# Fitting a nanobody to cytochrome c oxidase assembly factor 6 homolog

How does a binder grip a surface that is both oily and charged? On the target, mammalian cytochrome c oxidase assembly factor 6 homolog, a largely helical site interleaves aromatic rings with lysines and arginines. Rings offer nonpolar packing, while charges are costly to bury without a partner.

The target sequence is: MAAPSMKERQACWGARDLYWRCLDDNAEDAARCQKLRSSFEASCPQQWIKYFDKRRDYLKFKEKFEAGGFQSSQSTENS

The starting nanobody is: QVQLQESGGGLVQPGGSLRLSCAASGSSFRLSDVGWYRQAPGKQREPVAISEKSGRTLYAEPVKGRFTISRDNAQNKVYLQMNSLKPEDTAVYYCWLDNESEMIFSWGQGTQVTVSS

Numbering is sequential along each chain, not by an antibody scheme. All structures and binding outcomes here come from computation rather than measurement. Each mutant carries swaps in the binder and is compared with the working design, the best so far.

## CDR2 and the end of the helix

Can you tell whether swapping Ile50 to Arg and Asn99 to Ser damages the interface? Yes, predicted binding suffers. Ile50 lies against the target's Tyr58 and Phe61, while Asn99 only grazes its Tyr51. The mutant has no reliable placement. A charge among rings is a plausible cause, but neither swap is tested alone.

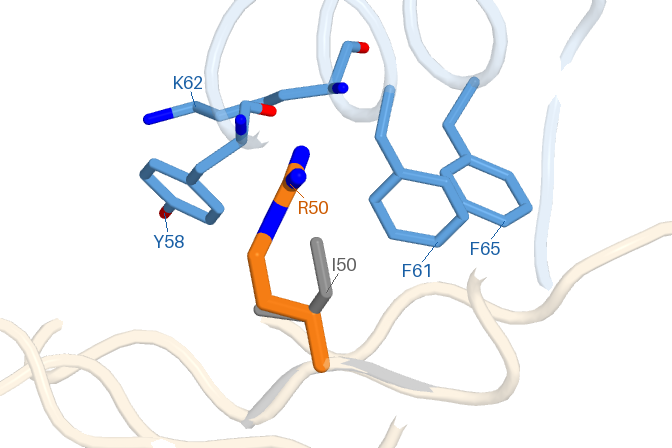
Ile50 to Arg, overlaid on the earlier pose near target Tyr58 and Phe61, with the old side chain gray, the new orange and target residues blue. Throughout, dashed lines are the polar contacts of just the one model drawn; a bond that most other predictions lack is treated as absent in the text.

Do Glu52 to Asn and Thr57 to Ser harm binding? They do; predicted binding falls, and the pose becomes uncertain. Glu52 forms a salt bridge with the target's Lys62, which neutral Asn cannot replace. Thr57 has no steady contact, so the lost charge is the likelier explanation.

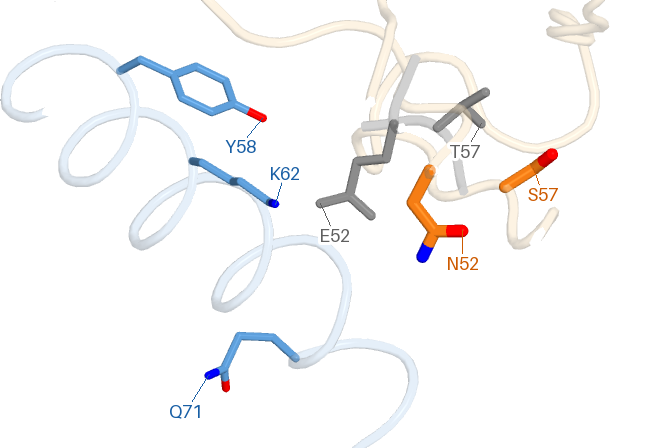
Glu52 to Asn and Thr57 to Ser, with target Tyr58, Lys62 and Gln71.

## The loops along the helix

Is a mutant with Ile50 to Val, Ile104 to Tyr and Phe105 to Glu worth pursuing? Yes, it is predicted to bind better, and becomes the working design. Phe105 packed against the target's Tyr51 and Lys54; Glu instead pairs with that lysine's charge. Val50 keeps target Tyr58 but loses Phe61, and position 104 still only brushes target Tyr51.

The pose shifts, and binder Asp33 trades its hydrogen bond to target Tyr58 for a salt bridge with Arg55. Better charge matching may explain the gain, though the swaps share the credit.

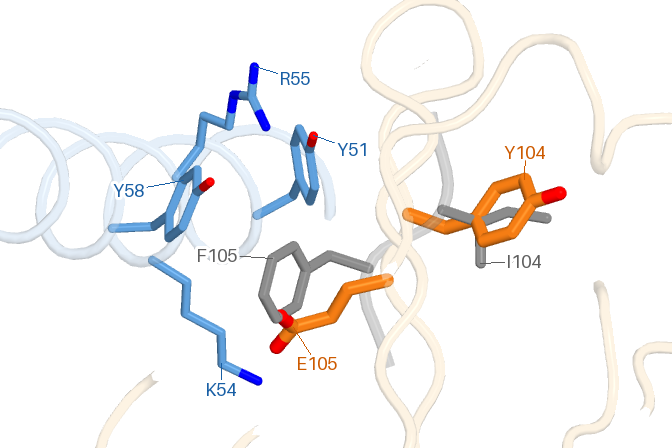
Phe105 to Glu and Ile104 to Tyr, with target Tyr51, Lys54 and Arg55.

Would Asp33 to Trp, Leu58 to Tyr and Asp98 to Glu damage the interface? Yes, predicted binding suffers badly, and no dependable pose emerges. Both aspartates pair with the target's Arg55, and Asp98 also hydrogen-bonds to its Tyr51. Removing one acid and lengthening the other may disrupt this network, while a ring replacing Leu58 may crowd target Lys62 and Phe65.

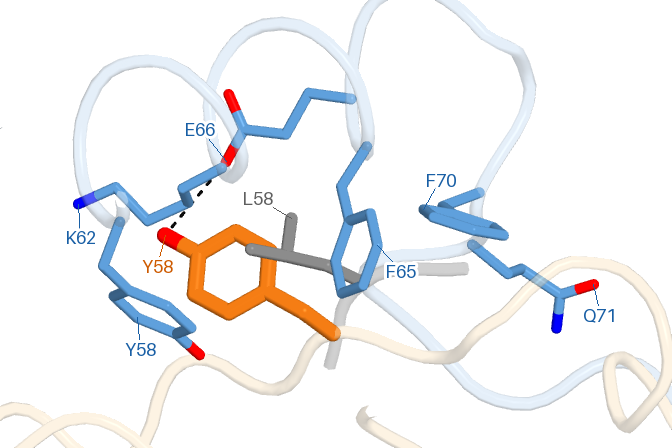
Leu58 to Tyr, with target Lys62, Phe65 and Glu66.

Does Arg30 to His, in CDR1, hurt binding? It doesn't; predicted binding is about level, and the working design stays. Neither side chain holds a steady contact. As the pose shifts, binder Glu100 gains contact with target Trp13 and binder Leu58 loses target Phe65.

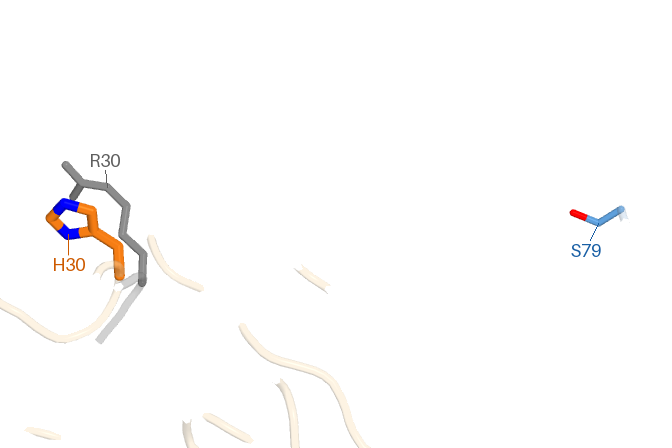
Arg30 to His, with target Ser79.

## CDR2 beside the target's Lys62 and Phe65

Is Leu58 to Ser worth pursuing? Yes, predicted binding improves, and the swap is carried forward. Leu rested on the target's Lys62 and Phe65; Ser touches only Phe65. The binder resettles, its Asp33 packing against and hydrogen-bonding to target Tyr58 again, and its Glu100 reaching target Trp13. The smaller residue may let the rest of the interface seat better.

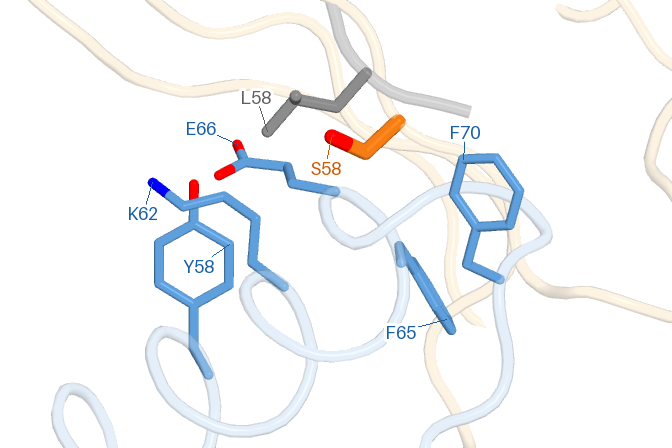
Leu58 to Ser, with target Lys62 and Phe65.

Can you tell whether Glu52 to Asp and Arg56 to Lys damage the interface? No, they are predicted to benefit it greatly, and this becomes the working design. Both retain their charges and salt bridges, position 52 with the target's Lys62 and position 56 with its Glu66.

Nearby, binder Val50 and Ser58 gain target Phe61, and Thr57 forms a backbone-to-backbone hydrogen bond with target Ala67, although framework Ala60 loses target Phe65. The more compact pair may let CDR2 fit more snugly; their separate contributions are unknown.

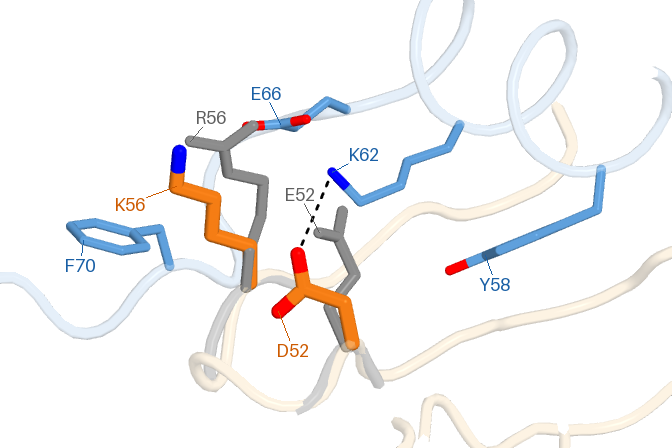
Glu52 to Asp and Arg56 to Lys, the old binder overlaid on the new pose, with target Lys62 and Glu66.

## The aromatic patches and their charged edges

Does Met103 to Ile, in CDR3, damage binding? It does; predicted binding drops sharply. Both residues touch the target's Trp13, Trp48, Tyr51 and Phe52, so the contacts alone do not explain it. Perhaps flexible Met fits among these rings in a way that branched Ile cannot.

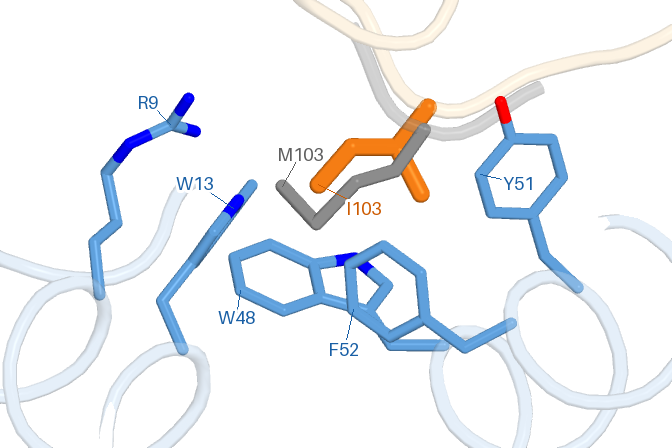
Met103 to Ile, with target Trp13, Trp48, Tyr51 and Phe52.

Is Asp52 to Leu worth pursuing? No, it is predicted to bind far worse, with no trustworthy pose. Leu is roughly the shape of Asp but cannot form its salt bridge with the target's Lys62. Together with the earlier Asn mutant, this suggests that the charge matters.

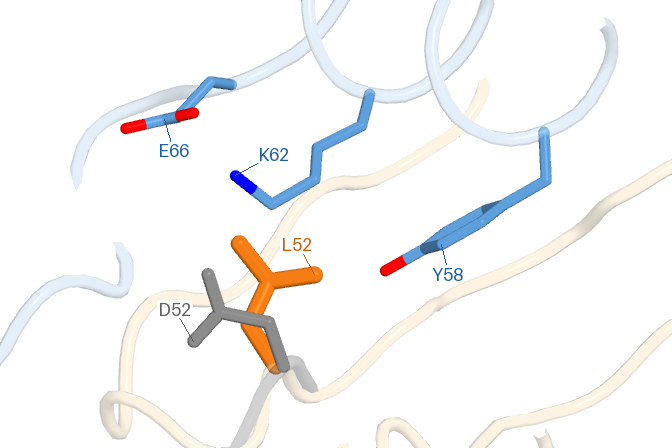
Asp52 to Leu, overlaid on the earlier pose, with target Tyr58, Lys62 and Glu66.

Would Ser58 to Asp damage the interface? Yes, binding is expected to suffer. Asp gains a salt bridge with the target's Lys62 and keeps Phe65, but leaves Phe61. Binder Val50 also loses that ring, Thr57 loses its backbone bond, and Lys56 now sits near the like-charged target Lys62. A new salt bridge can apparently cost more than it earns.

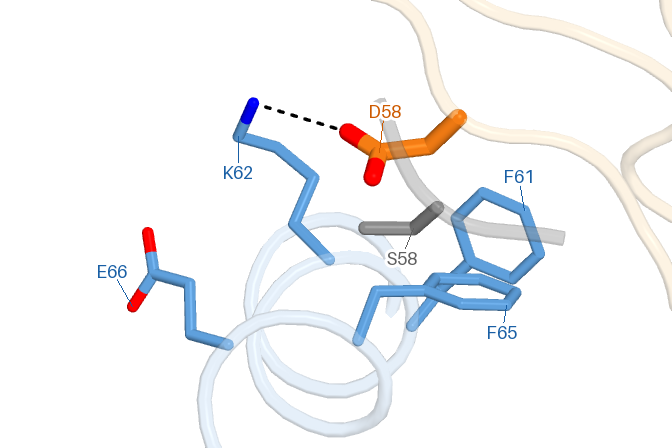
Ser58 to Asp, with target Phe61, Lys62 and Phe65.

Do Ser58 to Ala and Glu105 to Tyr harm binding? They do; the predicted loss is large. Ala keeps the target's Phe65 but exchanges Phe61 for Glu66. Tyr packs on target Tyr51 and Lys54, giving up the salt bridge to that lysine. Binder Thr57 loses its backbone bond and Glu100 leaves target Trp13. Either swap could be responsible.

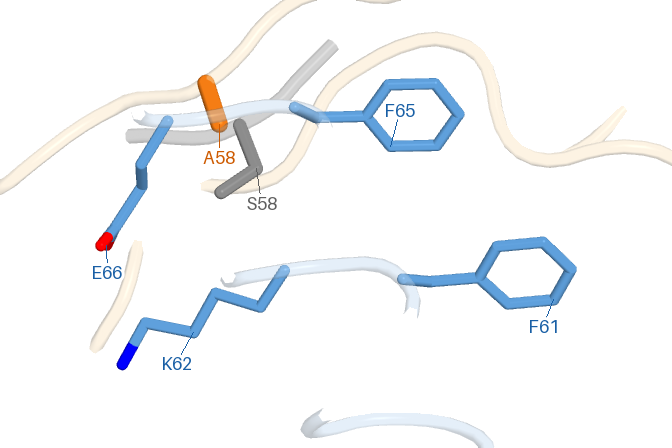
Ser58 to Ala, with target Phe61, Phe65 and Glu66.

Is a mutant with Lys56 to Gly, Ser58 to Thr and Ser101 to Tyr worth pursuing? Not for binding, which is predicted to be about unchanged, so it is set aside. Gly abandons the target's Glu66, and binder Thr57's backbone bond and Val50's contact with target Phe61 disappear. However, Thr58 adds contact with target Lys62, and Tyr101 packs on target Arg9 while keeping the backbone hydrogen bond to it. Gains and losses may cancel.

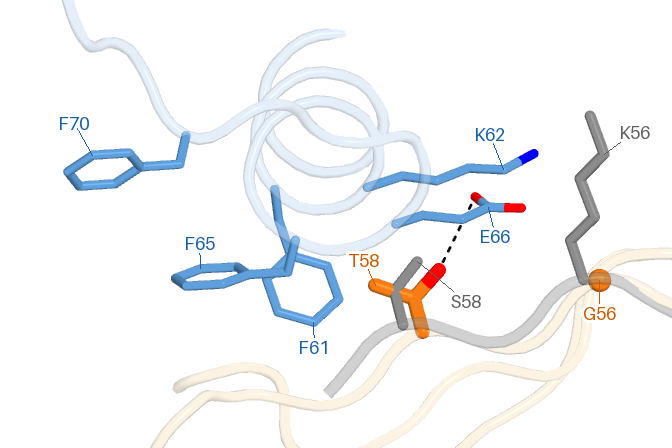
Ser58 to Thr and Lys56 to Gly, with target Phe61, Lys62, Phe65 and Glu66.

## The target's Arg55 and the rings on either side

Can you tell whether Asp33 to Leu, Ser101 to Asp and Glu105 to Asp damage the interface? Yes, predicted binding suffers severely, and the placement is unresolved. Leu cannot reproduce Asp33's polar bonds to the target's Arg55 and Tyr58, and a shorter acid at 105 might miss its Lys54. The effect of adding charge at 101, beside target Arg9, cannot be separated out.

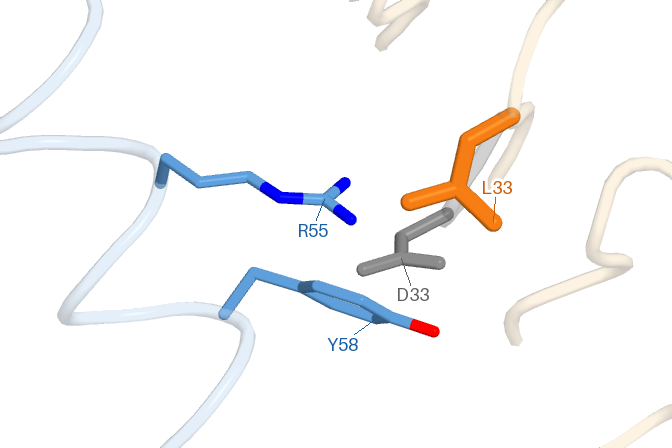
Asp33 to Leu, with target Arg55 and Tyr58.

Do Asp98 to Glu and Tyr104 to Ile hurt binding? They do; predicted binding falls steeply, without a credible pose. Position 104 hardly touches the target, and earlier designs dock with Ile there. Suspicion therefore falls on Glu98, whose extra carbon may misplace the acid between target Tyr51 and Arg55.

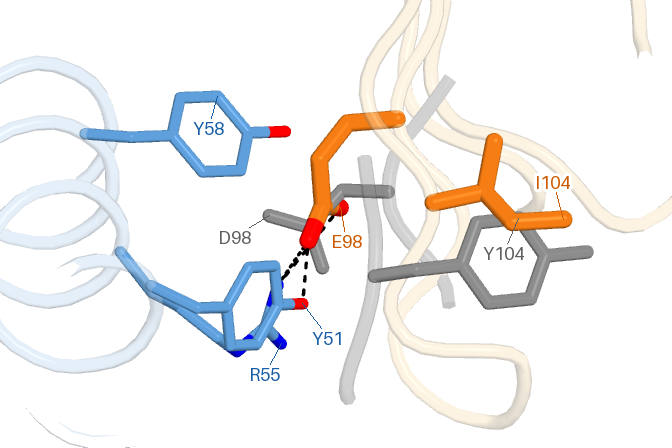
Asp98 to Glu and Tyr104 to Ile, with target Tyr51, Arg55 and Tyr58.

Is combining Asp33 to Glu, Ser58 to Phe and Asp98 to Glu worthwhile? No, predicted binding is much worse, and the mutant cannot be placed with confidence. Both acids facing the target's Arg55 lengthen, while a ring replaces the small serine beside its Phe61 and Phe65. Any of these could spoil the fit.

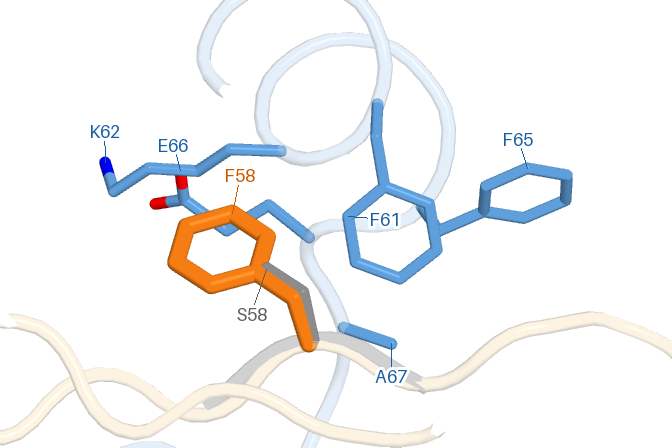
Ser58 to Phe, overlaid on the earlier pose, with target Phe61, Lys62 and Phe65.

Would Val50 to Phe and Asp98 to Ala damage the interface? Yes, the predicted damage is heavy, and the pose is in doubt. Ala cannot make Asp98's polar bonds to the target's Tyr51 and Arg55, and Phe may be too bulky where Val meets its Tyr58 and Phe61.

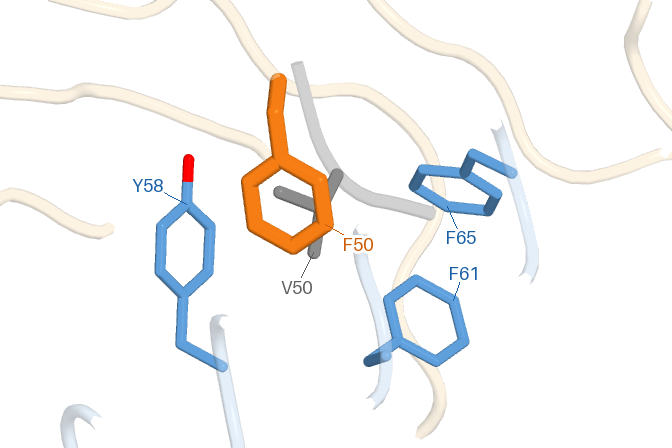
Val50 to Phe, with target Tyr58, Phe61 and Phe65.

Do Val50 to Phe, Ser58 to Leu and Met103 to Val harm binding? They do; predicted binding is far poorer. Phe50 keeps both target rings, but Leu58 moves from the target's Phe61 and Phe65 to its Lys62 and Glu66, and binder Thr57 loses its backbone bond. Val103 no longer reaches target Trp13. The result fits the single swaps at 58 and 103, leaving Phe50's share unclear.

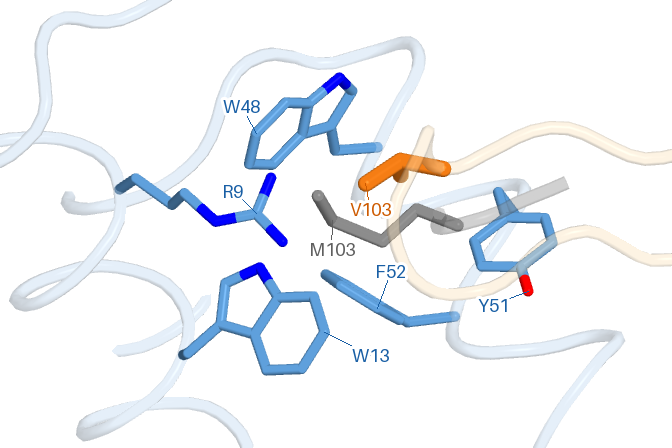
Met103 to Val, with target Trp13, Trp48, Tyr51 and Phe52.

Is a mutant with Thr57 to Tyr and Asp98 to Met worth pursuing? No, it is predicted to bind worse. Tyr57 loses the backbone bond to the target's Ala67 and only skims its Glu66. Met lies against target Tyr51, Lys54 and Arg55 without Asp's polar bonds. Binder Asp33 loses its salt bridge to target Arg55, and Glu100 loses target Trp13 and Arg16. The added packing, including binder Glu61 on target Phe65, seems insufficient to compensate.

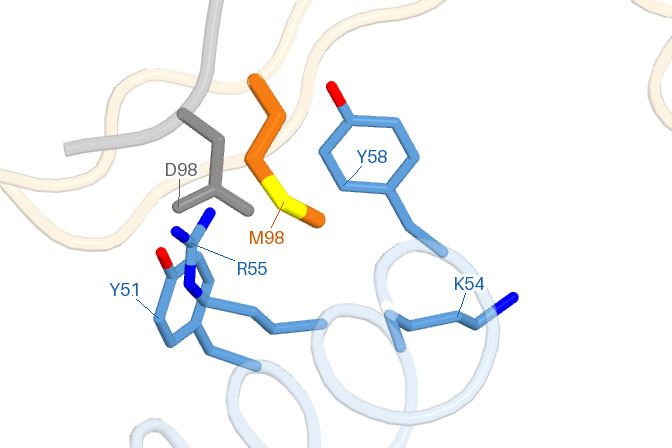
Asp98 to Met, with target Tyr51, Lys54 and Arg55.

Can you tell whether Ser58 to Leu and Asp98 to Glu damage the interface? Yes, predicted binding suffers greatly, and no convincing pose is found. Leu undoes an earlier gain beside the target's Phe65, yet other designs dock with it. Every mutant containing Glu98 lacks a reliable pose, pointing to a poor fit at target Tyr51 and Arg55, though that swap never appears alone.

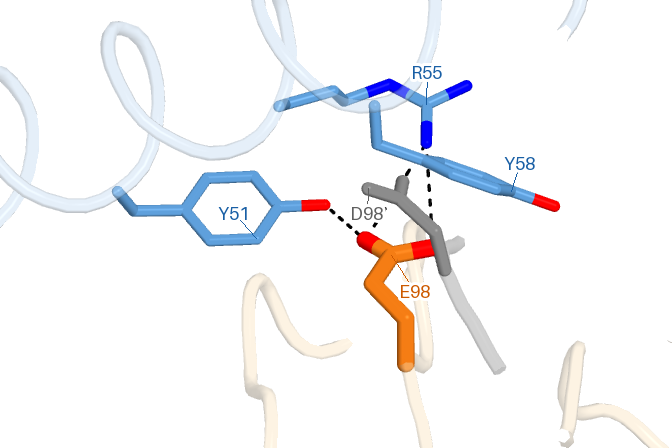
Asp98 to Glu, with target Tyr51, Arg55 and Tyr58.

## What the target wants

The best design carries Ile50 to Val, Glu52 to Asp, Arg56 to Lys, Leu58 to Ser, Ile104 to Tyr and Phe105 to Glu. It is predicted to bind far better than the start, with a confidently modelled interface.

Its sequence is: QVQLQESGGGLVQPGGSLRLSCAASGSSFRLSDVGWYRQAPGKQREPVAVSDKSGKTSYAEPVKGRFTISRDNAQNKVYLQMNSLKPEDTAVYYCWLDNESEMYESWGQGTQVTVSS

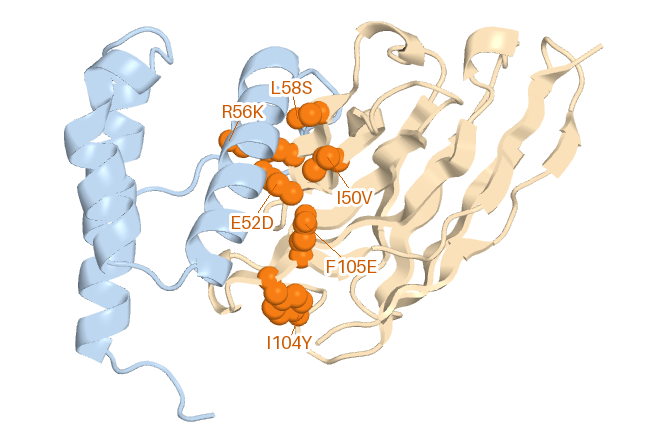
The final complex, with the target pale blue, the binder pale orange and side chains that differ from the start as orange spheres.

The predictions favor acids matched to the target's positive charges: binder Asp33 and Asp98 at Arg55, Glu100 at Arg16 and Arg55, Asp52 at Lys62, and Glu105 at Lys54. Binder Lys56 complements target Glu66, although one mutant holds level without it.

Against the target's rings, they favor flexible Met103 among Trp13, Trp48, Tyr51 and Phe52, and modest Val50 on Tyr58 and Phe61, with binder Trp96 and Pro47 adding packing throughout. A small, neutral, polar residue, preferably Ser, suits binder position 58, and Thr57 supplies a backbone bond to target Ala67.

They most directly disfavor losing the acid at binder position 52, putting Ile at 103, and placing Leu or Asp at 58. Evidence from combined swaps also warns against lengthening or neutralizing Asp33 and Asp98, and against bulk or charge at position 50.